# Tuning a nanobody against the A-factor receptor protein

The target was the A-factor receptor protein from Streptomyces, with this sequence: MVRQERAARTRRSLIRAAAETFAEVGFVPASLTVISKRAGVSNGALHFHFANKGVLAEAVEAEAAETVRRLTESARARQGDSLQAVVDATHELMAALAQDVVVRGGFGLAGDIARRAVSPLHKEWQRWVEDSLCRAESSGALARGVPWTVAARVIVAATTGFEVLGGRDASWLSRQNITRSWELLLPLLADRRDLGTLLCAGSRPPAAAPEPSLVPEPELTPAPASAPEQAWGTFGH

The starting binder was a 113-residue nanobody (VHH): EVQLVESGGGVVQPGGSLRLSCVASRISLEAFQMAWYRQTPGNQRDWLATIFALGRTFYADSVKGRFTVSRDNAKNTVYLQMNSLRPEDTALYYCRDQSDNYWGQGTLVTVSS

Predicted starting complex, target first:
């Protein structure tokens, strides 16, 4: 119990310290000595857990991938095959990049030119977006004439851009930025019948309410939206 | 804390007009996607109109051309202008902050001849 708990804490500290270091300087310049010092452990303790820097980087990437899998599974579980699942997952991914150094470090490693050929992390995100848009097309949630492959390419490119730019300016990862981006994109992608009820800010529970459980309240709109016709470009007022 | 308060409901003859208001406290509506819904007894709330933070608007087929949603950020208020009202428009009307999922208490509109 105590030995296992201490080893687990040490492993987590090393992964976090590695993620910070990789995010700051990249894979090649990162030093195992700096990482062990940052984690508050000896080089010997580091090497007990990780044979080399490459294995440690893989552990950072694996932890990031697990987080991405959890947030995408949660969005799918709440929203099924709807475009709302994609909207929710993009918000949650950007929030994770902003708040969780292991996620940020993992995505940084996945994009690092020295490691570029191997990391599955960007590919896993791309595949999930593609699958989700294919499902949305099959269920009639995409606008007529919009192929799911083109929609997926745009979304993946945009989220990758936000991730990269967010490394220097966290405002790229903000809920407001992602919401505004969806207000531009969804009218081009979504079936007209759904546009009025899609939540560009994500389907989140009320903030700071003293009320209920963490489970979001169901939307009061029925699953099949009455197909609202859009007012042509009405703005302001 | 956060409250959305609808007003402007009342009794009106068929063909008449009403303007509903939704005033927010403790949040700025400028940053939010807002919507109007209505509900008749025994039924689910029906979506009517949405206004994006960027200003684009969308309408349900049943009200398109008759209803107009707008916002006044200086007054922290969203409006629903309802024209050419029909008896079937009689309902309790709600505004909703779709970004953070807050609802108002509703304002009653009665259209009767």
């Amino acid at each position: 119990m105590v030995r296992q708990e201490r080893a687990a804490r040490t492993r987590r500290s090393l992964i976090r310290a590695a993620a910070e270091t990789f995010a700051e300087v990249g894979f090649v310049p990162a030093s195992l000595t700096v990482i062990s010092k940052r984690a508050g452990v000896s080089n010997g303790a580091l090497h007990f857990h990780f044979a080399n820097k490459g294995v440690l980087a893989e552990a950072v990437e694996a932890e990031a991938a697990e987080t991405v899998r959890r947030l995408t599974e949660s969005a799918r579980a709440r929203q099924g095959d709807s475009l709302q699942a994609v909207v929710d997952a993009t918000h949650e991914l950007m929030a994770a990049l902003a708040q969780d150094v292991v996620v940020r470090g993992g995505f940084g490693l996945a994009g690092d030119i020295a490691r570029r050929a191997v990391s599955p992390l960007h590919k896993e995100w791309q595949r999930w977006v593609e699958d989700s848009l294919c499902r949305a097309e099959s269920s009639g949630a995409l606008a007529r004439g919009v192929p799911w492959t083109v929609a997926a390419r745009v979304i993946v490119a945009a989220t990758t851009g936000f991730e990269v730019l967010g490394g220097r300016d966290a405002s790229w990862l903000s809920r407001q930025n992602i919401t505004r981006s969806w207000e531009l994109l969804l009218p081009l992608l979504a079936d007209r019948r759904d546009l009025g009820t899609l939540l560009c800010a994500g389907s989140r529970p009320p903030a700071a309410a003293p009320e209920p459980s963490l489970v979001p309240e169901p939307e009061l709109t029925p699953a099949p939206a009455s197909a609202p016709e859009q007012a042509w470009g009405t703005f302001g007022h | 804390e956060v409250q959305l308060v609808e007003s402007g409901g009342g009794v009106v003859q068929p063909g008449g007009s009403l303007r509903l208001s939704c005033v927010a406290s403790r949040i700025s509506l400028e940053a939010f996607q807002m919507a109007w819904y209505r509900q008749t007894p025994g039924n689910q709330r029906d979506w009517l109109a949405t206004i994006f933070a960027l200003g684009r608007t969308f309408y349900a087929d049943s009200v398109k051309g008759r209803f107009t949603v707008s916002r006044d950020n200086a007054k922290n208020t969203v409006y629903l202008q309802m024209n050419s009202l029909r008896p079937e428009d009689t309902a309790l009307y709600y505004c909703r902050d779709q970004s953070d999922n807050y609802w108002g208490q509703g304002t009653l509109v009665t259209v009767s001849s």

The site comprised a helical stretch of the target, including Arg175, Arg180, Glu183 and Pro187, and the region from Leu195 into the loop that follows it. The binder's CDR2 lay against the helical stretch, while its Gln33, Trp47 and Thr50 hydrogen-bonded to the loop's backbone. In CDR3, Asp100 formed a salt bridge with the target's Arg175. Residues are numbered sequentially along each chain, rather than by an antibody scheme.

Every structure and outcome here was computationally predicted, and none was tested by experiment. Each trial made its swaps on the best design so far, called the template, and was compared with it.

## Trial 1: L54H and Q98I

Swapping L54H in CDR2 and Q98I in CDR3 gave a large predicted loss. The binder's Leu54 had rested against the target's Arg180 and Glu183, with a backbone hydrogen bond to the latter, and Gln98 had touched the target's Leu199. The variant could not be placed reliably. Histidine may have fitted poorly against the aliphatic stems of those charged side chains, but either swap could have been responsible. Both were dropped.

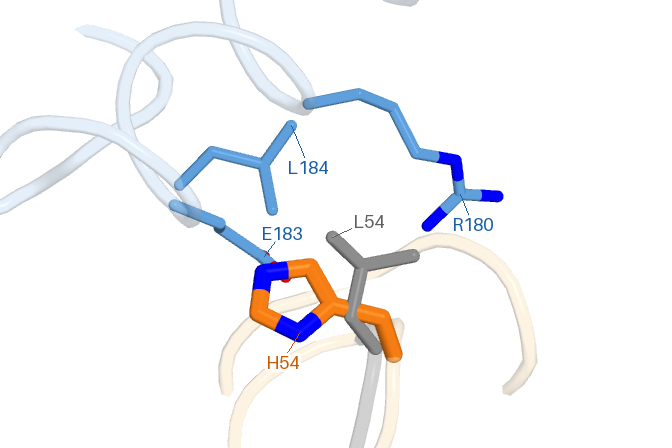
L54H laid onto the template's pose near the target's Arg180, Glu183 and Leu184, with the old side chain gray, the new one orange and target residues blue. The close-ups each come from a single predicted structure, whose polar contacts are dashed; the text follows the consensus of the predictions, so the two can differ.

## Trial 2: Q33Y and I51L

With Q33Y in CDR1 and I51L in CDR2, predicted binding was sharply reduced, and neither swap was kept. The binder's Gln33 had hydrogen-bonded to the backbone of the target's Leu198 and Cys200, whereas Ile51 had made no stable contact. No dependable complex emerged. A glutamine amide can both donate and accept hydrogen bonds, and a bulky tyrosine probably could not reproduce its geometry, although an indirect effect of I51L remained possible.

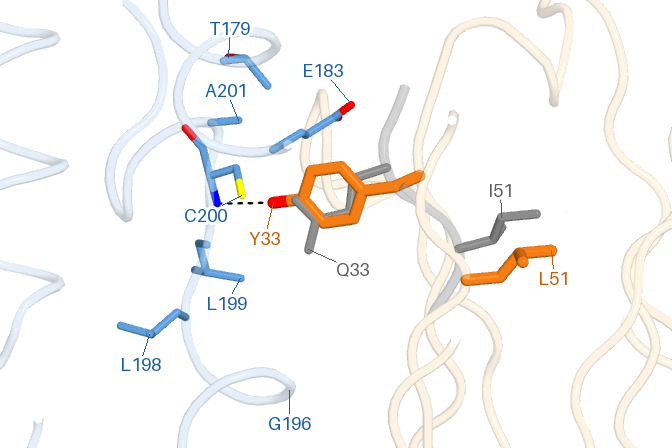
Q33Y and I51L, shown with target residues including Gly196, Leu198, Leu199 and Cys200.

## Trial 3: F52T and Y59N

Predicted affinity decreased steeply for the CDR2 pair F52T and Y59N, so the template stood. The binder's Phe52 had lain against the target's Glu183, Pro187 and Cys200, bridging helix and loop, while Tyr59 had no persistent contact. The variant's placement was uncertain. Threonine is much smaller than phenylalanine and may have left that space underfilled, though this pair alone could not assign the loss.

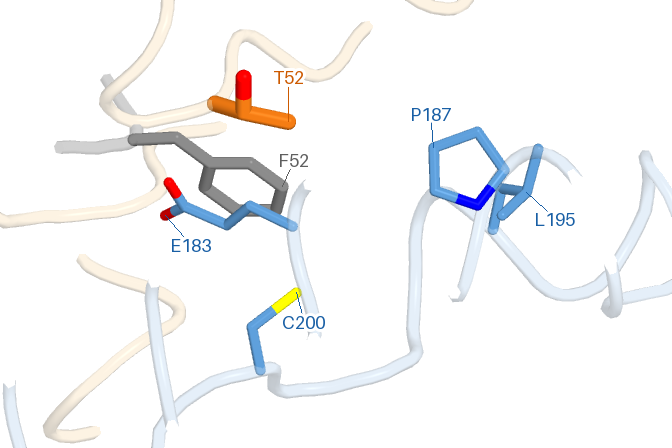
F52T beside the target's Glu183, Pro187, Leu195 and Cys200.

## Trial 4: E30M and T57H

The combination of E30M in CDR1 and T57H in CDR2 was expected to reduce affinity greatly. The binder's Glu30 had only grazed the target's Arg180, and Thr57 had made no lasting contact. Neither new residue engaged the target, and the nanobody adopted a different pose. Losing a negative charge near Arg180 may have mattered, but such sparse contacts did not explain so large an effect. The pair was discarded.

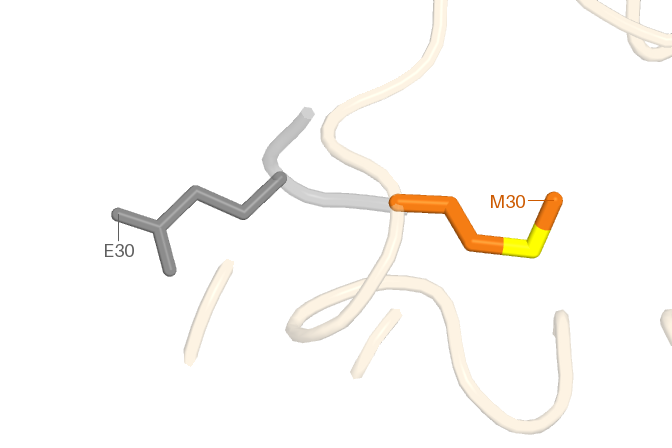
E30M with the old binder laid onto the new pose, and no target residue close enough to be drawn.

## Trial 5: G55W and T57F

Introducing G55W and T57F into CDR2 brought a heavy predicted loss, and the template was retained. Neither original residue had held a contact with the target, and the variant had no trustworthy pose, so contacts offered no explanation. Glycine permits backbone turns that other residues resist, and replacing it might have distorted the binder's neighboring Ala53 and Leu54.

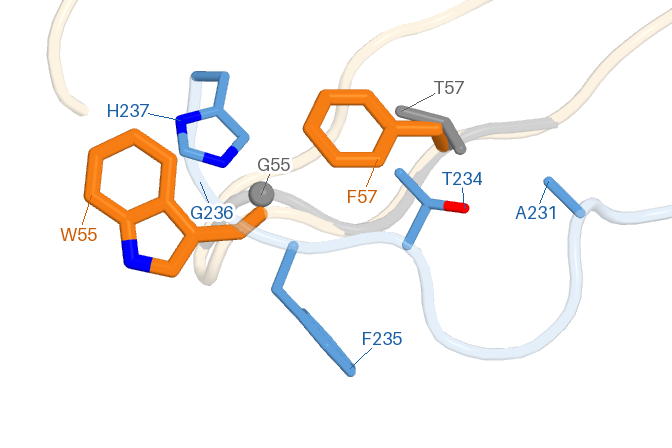
G55W and T57F laid onto the template's pose, with the target's Ala231, Thr234, Phe235, Gly236 and His237.

## Trial 6: Y59N and S99W

Predicted binding was essentially unchanged by Y59N in CDR2 together with S99W in CDR3. The binder's Ser99 had hydrogen-bonded through its backbone to the target's Arg175. In a shifted pose, Trp99 kept that bond and laid its ring against Arg175, Gln176, Thr179 and Ala201, while Asn59 stayed out of contact. The extra packing brought the pair no net benefit, and it was not adopted. Because Y59N was tolerated here, F52T became the likelier cause of the loss in trial 3.

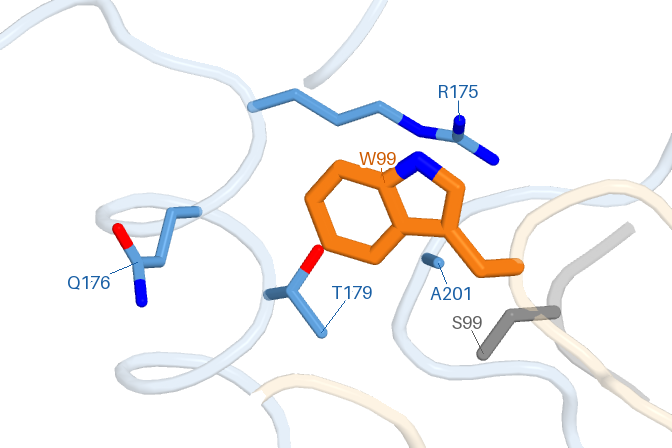
S99W among the target's Arg175, Gln176, Thr179 and Ala201.

## Trial 7: R56N and F58W

A large predicted loss followed the CDR2 swaps R56N and F58W. The binder's Arg56 had leaned on the target's Pro187, whereas Asn56 only brushed Glu183. Trp58 kept the contact Phe58 had made with the target's Leu195 and also reached Pro187.

The pose shifted, however. Although the binder's Gln33 gained packing against Cys200, Trp47 and Thr50 both lost their hydrogen bonds to the target's Gly196 backbone, and Trp47 left Thr197. The larger ring may have levered the binder away from the loop. Neither swap was carried forward from this trial.

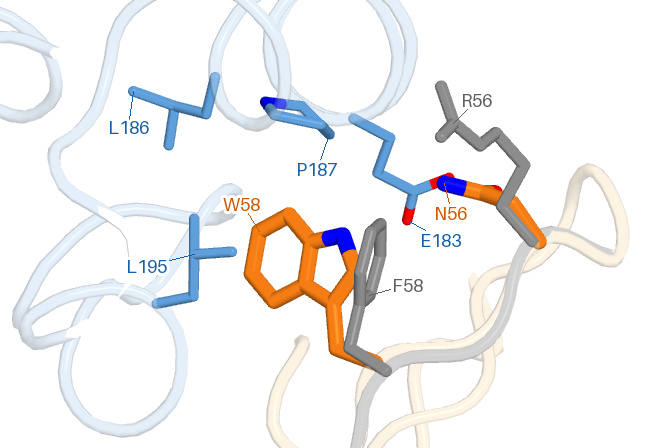
F58W and R56N near the target's Glu183, Leu186, Pro187 and Leu195, with the old binder laid onto the new pose.

## Trial 8: E30W and F58T

Pairing E30W in CDR1 with F58T in CDR2 reduced predicted binding, and the template stayed. The binder's Trp30 lacked the faint contact Glu30 had made with the target's Arg180, while Thr58 still touched Leu195. As the pose moved, the binder's Phe52 also reached Leu195 and Gln98 hydrogen-bonded to the Gly196 backbone, but Leu54 came away from Arg180. Threonine may have covered Leu195 less well than phenylalanine, though the loss could not be separated from E30W.

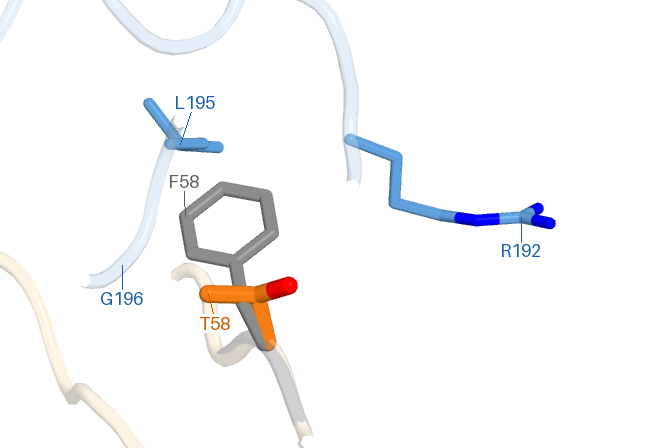
F58T near the target's Arg192, Leu195 and Gly196, with the old binder laid onto the new pose.

## Trial 9: S28I and R56N

Predicted affinity increased with S28I in CDR1 and R56N in CDR2, and this variant became the template. The binder's residue 28 made no stable contact before or after. Asn56 lightly touched the target's Glu183 and Pro187 in a shifted pose, replacing arginine's firmer packing on Pro187.

These contacts did not explain the gain, and neither swap could claim it alone. Still, R56N had now appeared in an improved design, which pointed toward F58W as the trouble in trial 7.

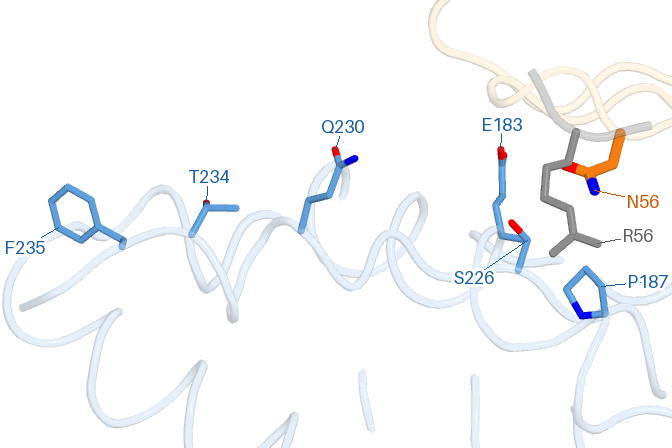
R56N with surrounding target residues, including Glu183 and Pro187.

## Trial 10: A53P

The single CDR2 swap A53P was expected to reduce affinity severely and was rejected. The binder's Ala53 had hydrogen-bonded through its backbone to the target's Glu183, and the variant could not be docked with confidence. Proline has no backbone NH to donate and restricts the chain's shape, so it probably removed that bond, bent the loop, or both.

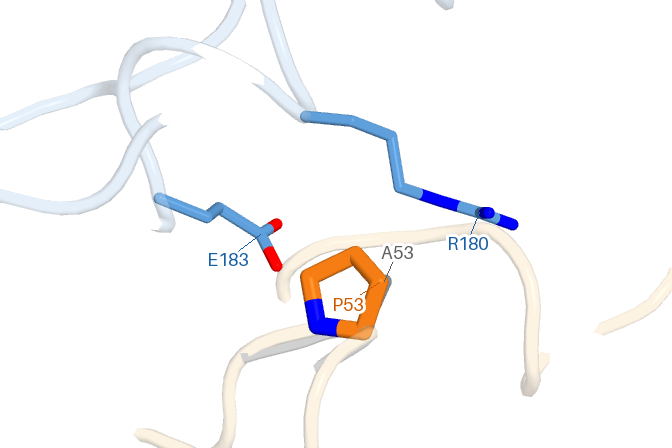
A53P laid onto the template's pose beside the target's Arg180 and Glu183.

## Trial 11: N56D and D100E

For N56D in CDR2 combined with D100E in CDR3, predicted binding fell a long way, and both were set aside. The binder's Asp56 kept a glancing contact with the target's Pro187 but lost the one with Glu183. Glu100 preserved the salt bridge to the target's Arg175, and the pose shifted. Aspartate may have been repelled by Glu183, or the longer glutamate may have displaced CDR3. Keeping the salt bridge was evidently not enough.

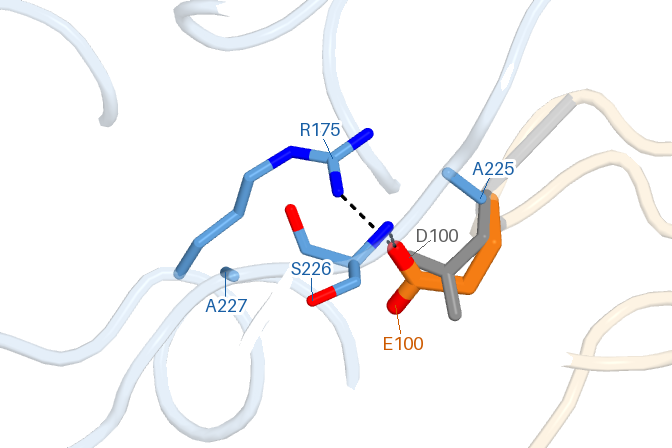
D100E near the target's Arg175, Ala225, Ser226 and Ala227, with the old binder laid onto the new pose.

## Trial 12: F52H

On its own, F52H in CDR2 produced a predicted gain and gave the new template. The binder's His52 kept phenylalanine's contacts with the target's Glu183 and Cys200 but gave up Pro187. The pose adjusted, and the binder's Asn56 formed a hydrogen bond to the Glu183 backbone.

Histidine retains a flat ring, which the threonine of trial 3 lacked, while being smaller and more polar than phenylalanine. It plausibly suited the acidic neighbor better and let Asn56 settle against the helix.

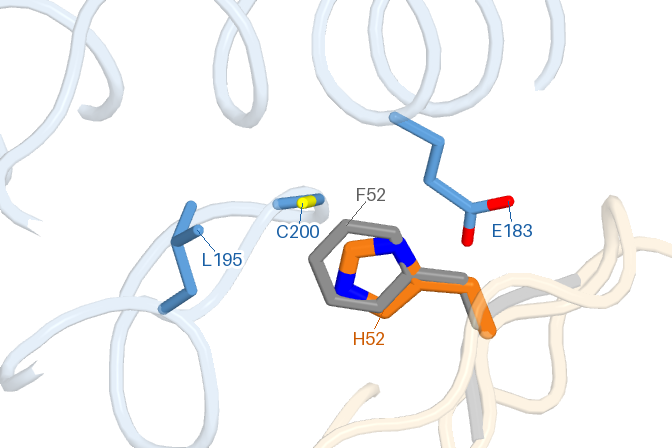
F52H near the target's Glu183, Leu195 and Cys200, with the old binder laid onto the new pose.

## Trial 13: T50Q and S99Y

T50Q in CDR2 and S99Y in CDR3 together caused a major predicted loss, leaving the template as it was. The binder's Thr50 had sat against the target's Gly196 and hydrogen-bonded to its backbone, while the Ser99 backbone had bonded to Arg175. No reliable pose was found. Since position 99 had accommodated tryptophan in an earlier template, suspicion fell mainly on glutamine being too long for the close approach to Gly196.

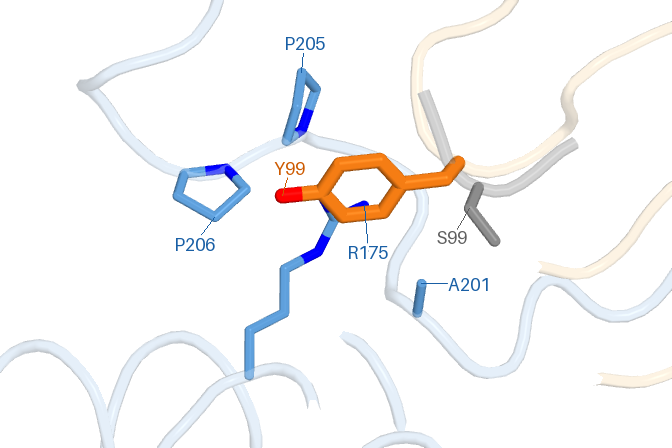
S99Y laid onto the template's pose near the target's Arg175, Ala201, Pro205 and Pro206.

## Trial 14: A31S and D100N

With A31S in CDR1 and D100N in CDR3, predicted binding was improved, and both swaps entered the template. The binder's Ala31 had made no stable contact, whereas Ser31 hydrogen-bonded to the target's Gln176. Asn100 exchanged the salt bridge with the target's Arg175 for a hydrogen bond. The pose shifted, and the binder's Gln33 lost packing against Cys200 while keeping its hydrogen bonds to the loop.

The serine hydroxyl may have supplied a useful anchor, and a neutral amide is generally easier to strip of water than a carboxylate. The two contributions were not tested separately.

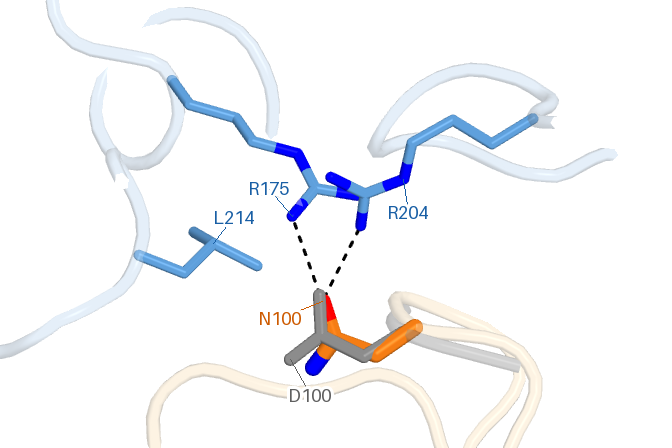
D100N near the target's Arg175, Arg204 and Leu214, with the old binder laid onto the new pose.

## Trial 15: T50E and Y102W

Predicted affinity decreased drastically with T50E in CDR2 and Y102W in CDR3, and neither was retained. The binder's Thr50 had hydrogen-bonded to the target's Gly196 backbone, while Tyr102 had no regular contact. The variant's position was unresolved. Glutamate is longer than threonine, charged and normally unable to donate a side-chain hydrogen bond. The parallel with trial 13 implicated position 50, although neither trial isolated it.

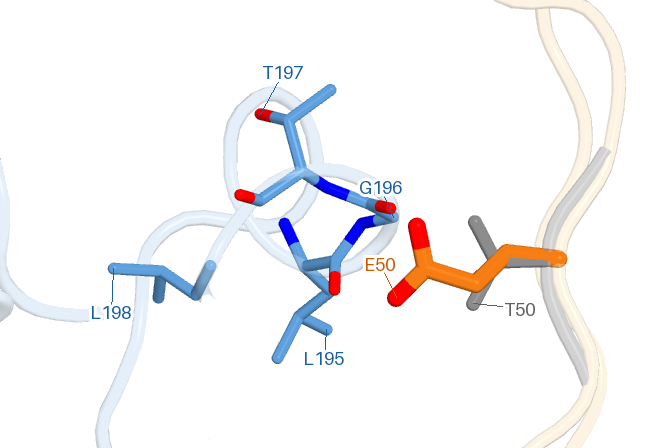
T50E laid onto the template's pose beside the target's Leu195, Gly196, Thr197 and Leu198.

## The resulting design

The best design came from trial 14 and carried S28I, A31S, F52H, R56N and D100N. Its interface was modelled with confidence, and its predicted binding was greatly improved over the start.

Its sequence was: EVQLVESGGGVVQPGGSLRLSCVASRIILESFQMAWYRQTPGNQRDWLATIHALGNTFYADSVKGRFTVSRDNAKNTVYLQMNSLRPEDTALYYCRDQSNNYWGQGTLVTVSS

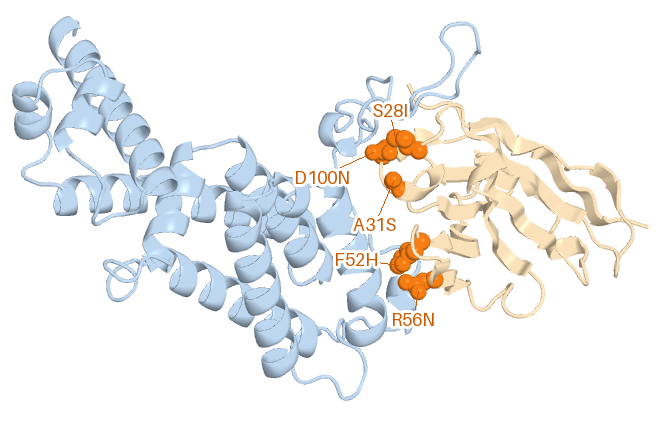
The whole final complex, with the target pale blue, the binder pale orange and side chains that differ from the start as orange spheres.

## What this target wants from a binder

Along the target's Gly196 to Cys200 loop, the predictions favor keeping the binder's Gln33, Trp47, Thr50 and Gln98, all of which hydrogen-bonded to backbone in the final model. A short, hydroxyl-bearing side chain appeared to suit position 50, and phenylalanine at 58 covered the target's Leu195.

Around the target's Glu183, they favor a compact polar ring at binder position 52, an available backbone NH at 53, leucine at 54 and a neutral amide at 56. Near the target's Arg175 and Gln176, they favor Ser31 and Asn100 as a pair, with the backbone of residue 99 supplying a further hydrogen bond.

The clearest thing to avoid is proline at 53. Paired swaps also argued, less directly, against long side chains at 50, tyrosine at 33, threonine at 52, aspartate at 56, tryptophan at 58, and bulky replacements at 30, 55 and 57. Overall, the predictions favor modest polar side chains that preserve the backbone hydrogen bonds over added bulk.